Side-chain swaps in a minibinder against a Barstar family protein

The target is a Barstar family protein from Mycobacteriales.

Target sequence: MSALRARLQDTGYVVRDVRAAKMTTVAGVFDEFAAALQFPFYFGENKDAFDECLADLDDFVGLAFGYVVMVRDAELLLAAEPQQRVWFFDAMDCAARVWAARPTPIAFRVVLQGVPARIRQGFSGEDLPTLRLPS

Starting binder sequence: MVRFEVDATSEALAARVKLDPDDDDSAIFFREGDKVQFFAENDDGDFVPGAPLPIGRYFVTLRRDDDGDLVATARRLPD

Here is the predicted structure of the unmutated complex.
């Protein structure tokens, strides 16, 4: 894993990994998140219950400065049900807003990781600032 | 070289992109407040921040230059 994970853990963030290869369907998302974030065994495995659990992470994995879910191979996320990707992204944003609205705001982030499989023809570099990292 | 889109309008989502699955060097993009932050990371923990960008969607090109540096360039996509 990367220095990002280590830095987040050192600053008091809870970091959990989920595998998009296990989350090609909504049911897979429920299972993988429930395992990674320690949802209670009575988790109802529906979208409303999922939203409720995402708002209760301090009861499951403890209070933290923030919660970070690292998604491996994100190109596989909901690949069998791509129409559900909008639901997933909206659910993540909803969770972030709930945590940010606490009296002491808490971060909620989902890091989509991968090597993009697609190259877009017709685009070129841009005049915006560049980022450099020595090899 | 890889090219991809980043939707940096999300409050929750961040993108971490590698040139090679076996290479821990990555570019990371995320929204923070009303700006998009981005930086490069290596496995030694070095972070090189770019100048913040406006909130939006971006087409990003990630490559290594002739000196071996990881270079990310971005073009803002229409809303």
């Amino acid at each position: 894993m990367s220095a990002l994970r280590a830095r987040l853990q050192d600053t008091g963030y809870v970091v959990r990994d989920v595998r998009a290869a296990k989350m090609t369907t909504v049911a897979g998302v429920f299972d993988e998140f429930a395992a990674a974030l320690q949802f209670p065994f009575y988790f109802g495995e529906n979208k409303d219950a999922f939203d409720e659990c995402l708002a209760d992470l301090d009861d499951f994995v403890g209070l933290a400065f923030g919660y970070v879910v690292m998604v491996r191979d994100a190109e596989l996320l909901l690949a069998a049900e791509p129409q559900q990707r909008v639901w997933f992204f909206d659910a993540m944003d909803c969770a972030a807003r709930v945590w940010a609205a606490r009296p002491t705001p808490i971060a909620f982030r989902v890091v989509l990781q991968g090597v993009p499989a697609r190259i877009r023809q017709g685009f070129s570099g841009e005049d915006l600032p560049t980022l450099r990292l020595p090899s | 070289m890889v090219r991809f889109e980043v939707d940096a309008t999300s409050e929750a989502l961040a993108a971490r992109v590698k040139l090679d699955p076996d290479d821990d060097d990555s570019a990371i993009f995320f929204r923070e407040g009303d700006k998009v932050q981005f930086f490069a990371e290596n496995d030694d923990g070095d972070f090189v921040p770019g100048a913040p960008l406006p909130i939006g969607r971006y087409f990003v090109t990630l490559r290594r230059d002739d000196d071996g540096d990881l270079v990310a360039t971005a073009r803002r996509l229409p809303d």

All structures here are predicted, and every verdict on binding is computed from them rather than measured.

The first step applies Arg16Leu, Asn42Asp and Phe59Leu to the starting binder, the initial baseline. Arg16 pairs its backbone with target Leu112 and Gly114 and hydrogen-bonds to target Gln113, Asn42 grazes target Ala3, and Phe59 has no consistent partner. The variant scores far below the baseline. It has no reliable pose, so the loss of a polar partner for target Gln113 is only one possible cause.

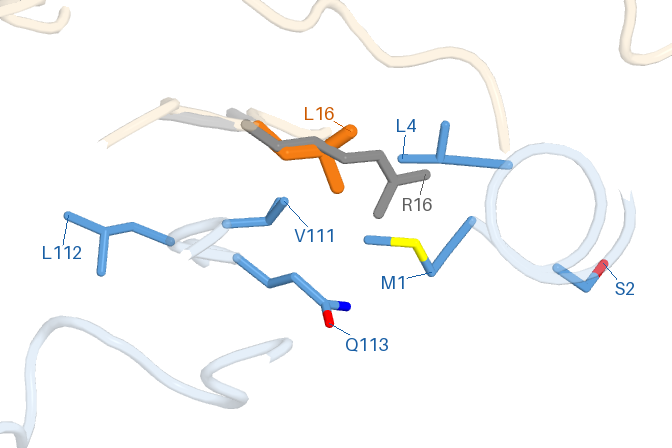
Binder swap Arg16Leu is shown with the old side chain gray, the new one orange, and target residues, including Leu112 and Gln113, blue. Each close-up shows one of several predicted models, with close polar atoms joined by dashes; a bond that most other predictions lack is treated as absent in the text.

The second step combines Glu5Arg, Glu32Gln and Leu70His. Of the original residues, only Glu32 reaches the target, brushing its Arg109. The set is predicted to be strongly deleterious. No dependable binding mode emerges, and the sparse original contacts do not explain why.

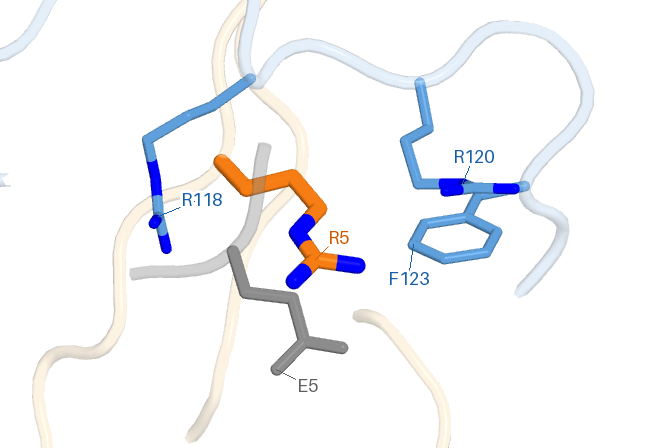
Binder swap Glu5Arg appears with target Arg118, Arg120 and Phe123.

Next come Phe30Met, Tyr58Glu and Asp69Ser. Phe30 lightly touches target Arg109, while the other two make no lasting contact. This variant scores far below the baseline and cannot be placed with confidence. Removing aromatic side chains from two strands may weaken the binder's own fold.

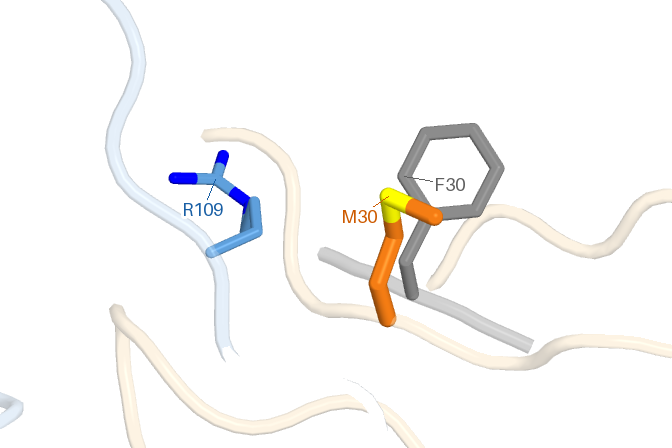
Binder swap Phe30Met is drawn beside target Arg109.

Step four introduces Glu11Leu, Arg16Glu and Phe38Tyr. Loop residue Glu11 rests on target Arg97 and bonds through its backbone to target Asp93, Arg16 lies along the target strand at Gln113, and Phe38 has no regular contact. The swaps are predicted to be harmful. Glu16 keeps the arginine's contacts, Leu11 adds target Ala96 and Arg109, and Tyr38 reaches target Leu133. However, the pose shifts, binder Glu41 leaves target Leu4, and binder Arg63 approaches target Arg132, where repulsion may help outweigh the gains.

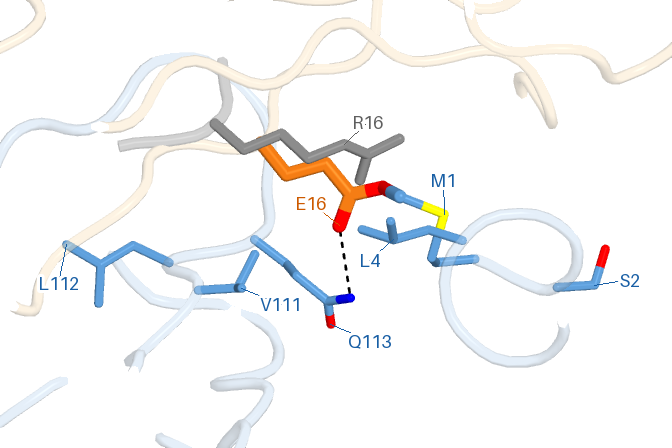
Binder swap Arg16Glu is shown near target Val111, Leu112 and Gln113.

The fifth step makes Ala12Glu, Ala15Ile and Ser26Val. Ala12 sits against target Met92, with backbone hydrogen bonds to target Asp93 and Val110. Ala15 skims target Leu112, and Ser26 has no stable partner. The result scores far below the baseline, with no trustworthy pose. Glutamate at position 12 plausibly brings too much bulk and negative charge next to target Asp93.

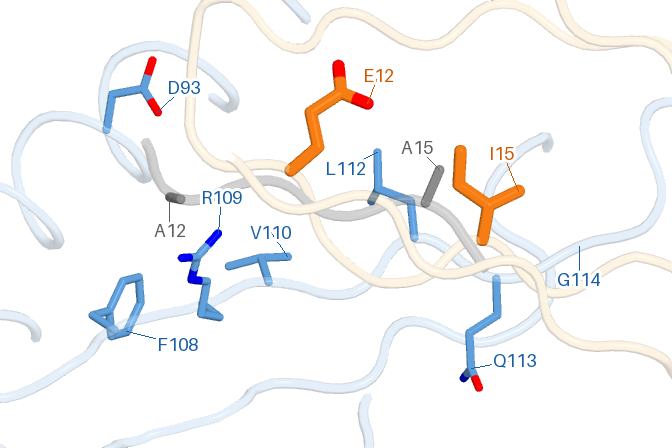
Binder swaps Ala12Glu and Ala15Ile are overlaid on the baseline pose, with target Asp93, Val110 and Leu112.

Step six enlarges three strand alanines through Ala15Val, Ala40Leu and Ala74Val. Only Ala15 has even a faint contact, with target Leu112. The combination is predicted to be beneficial and becomes the baseline. Leu40 now lies against target Leu131, Arg132 and Leu133, and Val74 meets target Leu128 through both packing and backbone pairing, while Val15 remains marginal. Binder Val48 also gains target Leu133 and binder Asp69 forms a salt bridge with target Arg132, although binder Ile28 loses target Leu4. The larger hydrophobic side chains probably give the target's leucine-rich C-terminal stretch a surface to settle on, but no swap is tested alone.

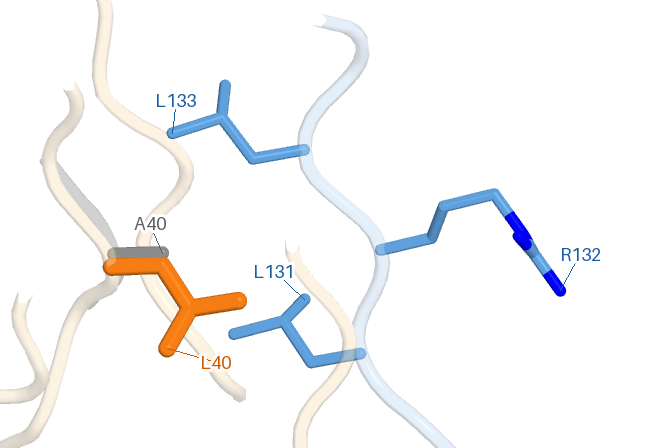
Binder swap Ala40Leu is drawn with target Leu131, Arg132 and Leu133.

Phe4Leu, Phe39Trp and Glu41Gln follow. Phe4 rests on target Pro116 and Phe39 grazes target Leu4, while Glu41 contacts target Ala3, bonds to the backbone of target Leu4 and forms a salt bridge with target Arg7. This design scores below the baseline. Leu4 of the binder keeps the proline contact and Trp39 reaches target Arg7, but Gln41 merely leans on target Leu4. Binder Arg75 and Arg76 also lose hydrogen bonds to the target backbone. Removing the charge that pairs with target Arg7 is a likely contributor.

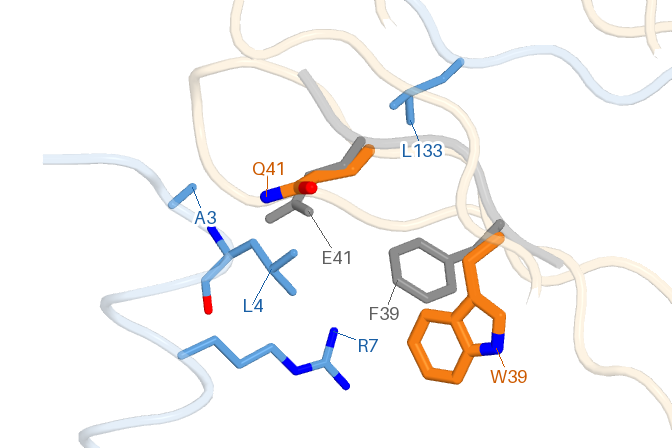
Binder swaps Glu41Gln and Phe39Trp appear with target Ala3, Leu4, Arg7 and Leu133.

Step eight tests Asp24His, Phe59Tyr and Arg75His. Asp24 brushes the target's N-terminus and Phe59 its Arg120, while Arg75 bonds to the backbone of target Phe123 and forms a salt bridge with target Asp127. Together the swaps are predicted to be deleterious. His24 loses contact, Tyr59 lies against target Arg120 and Phe123, and His75 hydrogen-bonds to target Asp127. The shorter, mostly uncharged histidine keeps neither the salt bridge nor the backbone bond, which may account for the decline.

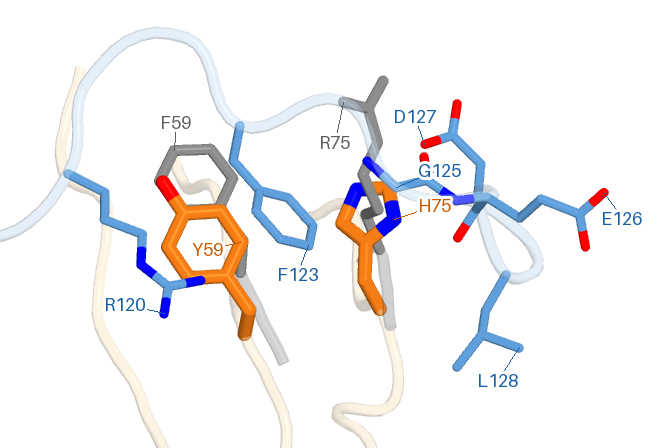
Binder swaps Arg75His and Phe59Tyr are shown with target Arg120, Phe123 and Asp127.

The ninth step brings Arg3Glu, Ala14Val and Phe38Tyr. Arg3 contacts target Ile119, Phe38 contacts target Leu131, and Ala14 touches target Val111 while pairing with the backbone of target Val110 and Leu112. The variant scores above the baseline, and all three swaps are carried forward. Val14 keeps the pairing and also reaches target Arg109, Tyr38 stays on target Leu131, and Glu3 skims target Ala117 and Arg118. Valine's preference for strands may help, as may replacing a positive charge near an arginine-rich target loop.

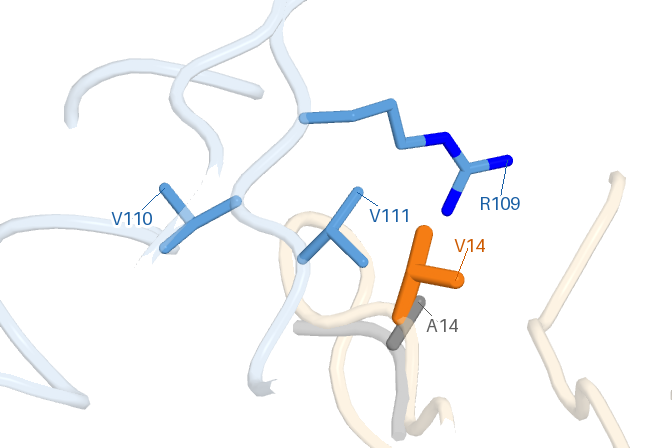
Binder swap Ala14Val is drawn alongside target Arg109, Val110 and Val111.

Step ten consists of Glu41Val, Gly45Trp and Arg75Ser. Glu41 and Arg75 hold salt bridges to target Arg7 and Asp127, respectively, and Gly45 just reaches target Ala3 and Arg7. The set is predicted to be very harmful. Trp45 presses against those same neighbors, but Val41 and Ser75 retain only glancing contacts. The added aromatic surface apparently cannot replace the lost salt bridges and hydrogen bonds, consistent with the earlier swaps at positions 41 and 75.

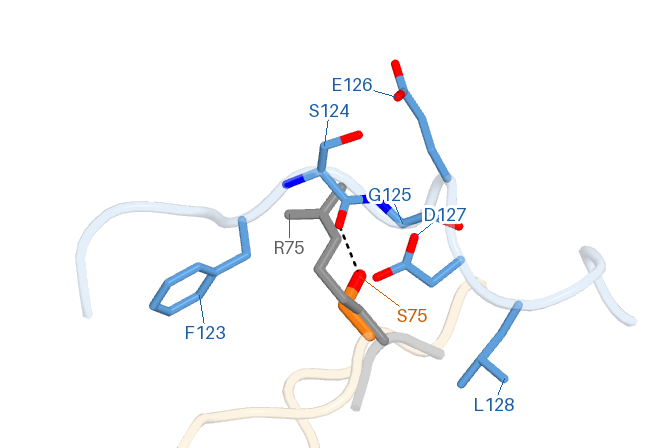
Binder swap Arg75Ser appears beside the target loop from Phe123 to Leu128.

In step eleven the swaps are Glu5Thr, Phe59Glu and Ala72Thr. Glu5 forms a salt bridge with target Arg120, Phe59 lies against that arginine, and Ala72 pairs its backbone with target Leu131. The design scores far below the baseline. In a shifted pose, Thr5 moves to target Thr130, and Glu59 and Thr72 have no steady partners. Losing both the hold on target Arg120 and the strand pairing probably contributes, though their shares cannot be separated.

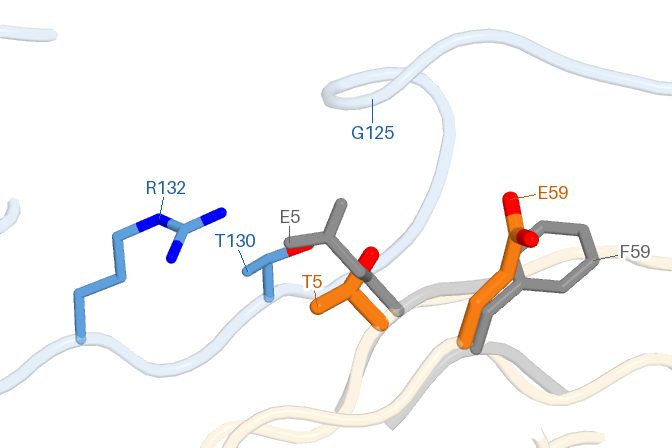
Binder swaps Glu5Thr and Phe59Glu are shown with target Gly125, Thr130 and Arg132, the old binder overlaid on the new pose.

Step twelve pairs the reversion Val14Ala with Val17Ala and Arg57Ser. Val14 contacts target Arg109 and Val111, Val17 grazes target Val115, and Arg57 sits near the like-charged target Arg120. The change is predicted to be neutral, and the baseline stays. Ala14 loses target Arg109 but preserves its backbone pairing, Ala17 meets target Pro116, and Ser57 removes the close positive charge. Valine at position 14 therefore seems dispensable, unless the other swaps mask its loss.

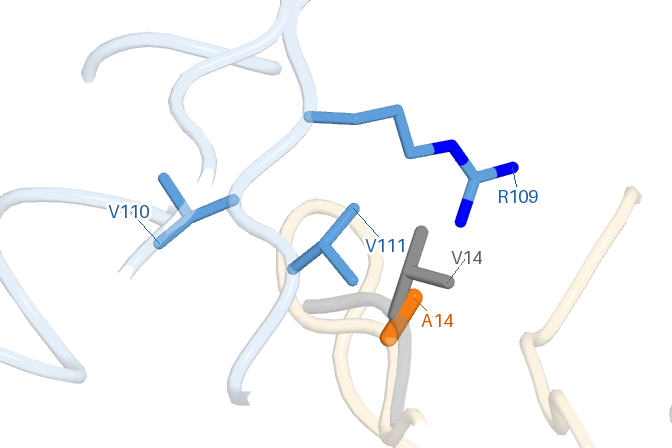
Binder swap Val14Ala is shown with target Arg109, Val110 and Val111.

The next step makes Leu13Ile, Val48Ser and Leu77Met. Leu13 nestles among target Phe89, Met92, Val110 and Leu112, Val48 touches target Leu131 and Leu133, and Leu77 rests on target Phe123. These swaps are predicted to be harmless but are not retained. Ile13 and Met77 keep the same partners, suggesting that similar hydrophobic side chains serve about equally well. Ser48 gives up target Leu131 but may compensate with a hydrogen bond to the backbone of target Arg132.

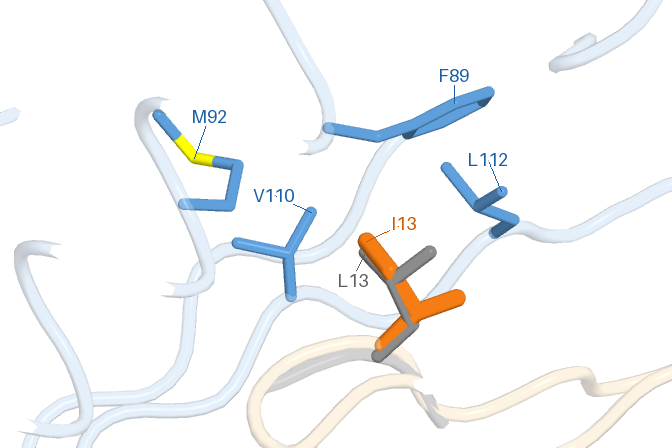
Binder swap Leu13Ile is drawn among target Phe89, Met92, Val110 and Leu112.

Step fourteen applies Phe4Tyr, Ala12Trp and Asp24Ser. Phe4 contacts target Ala117, Ala12 lies against target Met92, Asp93 and Val110, and Asp24 brushes target Ser2. A strongly deleterious effect is predicted. Tyr4 moves to target Val115 and Pro116, and Trp12 extends to target Phe89 and Ala96, but the pose shifts and binder Ser10 and Glu11 lose their hydrogen bonds to target Asp93. The bulky indole likely pries this binder loop away from the target helix.

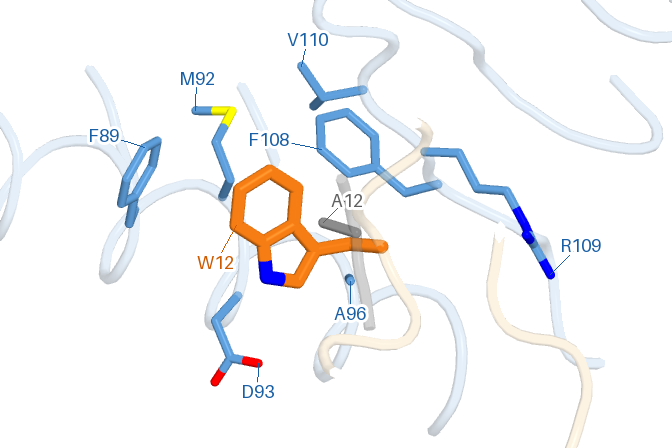
Binder swap Ala12Trp appears with target Phe89, Met92, Asp93, Ala96 and Val110.

Ala12Tyr, Ile28Phe and Arg31Tyr make up step fifteen. Ala12 occupies the same site by target Met92, Ile28 skims target Leu4, and the backbone of Arg31 bonds to target Arg109. The variant scores far below the baseline and finds no convincing pose. Crowding at position 12 would fit the glutamate, tryptophan and tyrosine results alike, although each came with other swaps.

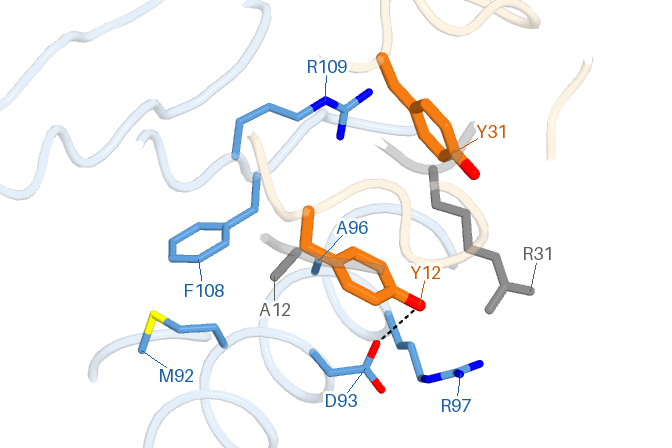
Binder swaps Ala12Tyr and Arg31Tyr are drawn with target Met92, Asp93, Arg97 and Arg109.

Step sixteen introduces Arg31Trp, Asp46Tyr and Gly50Phe. Arg31 has its backbone bond to target Arg109, while Asp46 and Gly50 lightly touch target Leu133 and Leu131, respectively. The swaps are predicted to be severely harmful. Without a reliable pose the cause is uncertain, but large aromatic rings may crowd the interface edge or distort the binder's glycine-containing loop.

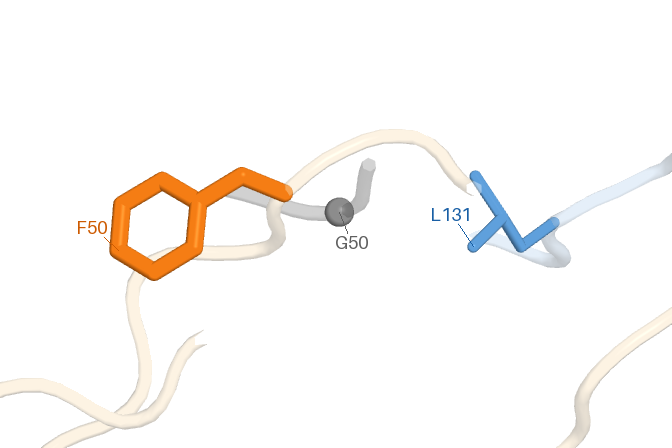
Binder swap Gly50Phe is overlaid on the baseline pose beside target Leu131.

The best design comes from step nine and scores far above the start. It carries Arg3Glu, Ala14Val, Ala15Val, Phe38Tyr, Ala40Leu and Ala74Val.

Final binder sequence: MVEFEVDATSEALVVRVKLDPDDDDSAIFFREGDKVQYFLENDDGDFVPGAPLPIGRYFVTLRRDDDGDLVATVRRLPD

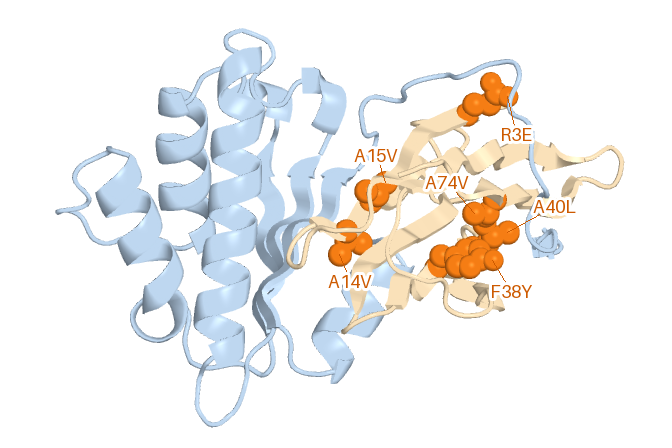
The final complex is shown with the target pale blue, the binder pale orange, and side chains that differ from the start as orange spheres.

The predictions favor a binder that pairs its backbone with two stretches of this target. Binder positions 12, 14 and 16 run along target Val110 to Gly114, and positions 70, 72 and 74 along target Leu128 to Leu133. The first stretch appears to suit a small residue at binder position 12, leucine or isoleucine at 13, and alanine or valine at 14, with the preceding loop bonded to target Asp93. The second favors hydrophobic support such as binder Leu40 and Val74. Around them, the preferred designs keep complementary charges, with binder Glu5, Glu41 and Arg75 facing target Arg120, Arg7 and Asp127, respectively.

The predictions disfavor bulk at binder position 12, loss of those salt bridges, aromatic residues at 31, and replacement of binder Arg16 or Phe59. Because every swap is tested in a group, these preferences remain inferences, but added packing repeatedly fails to make up for lost polar contacts.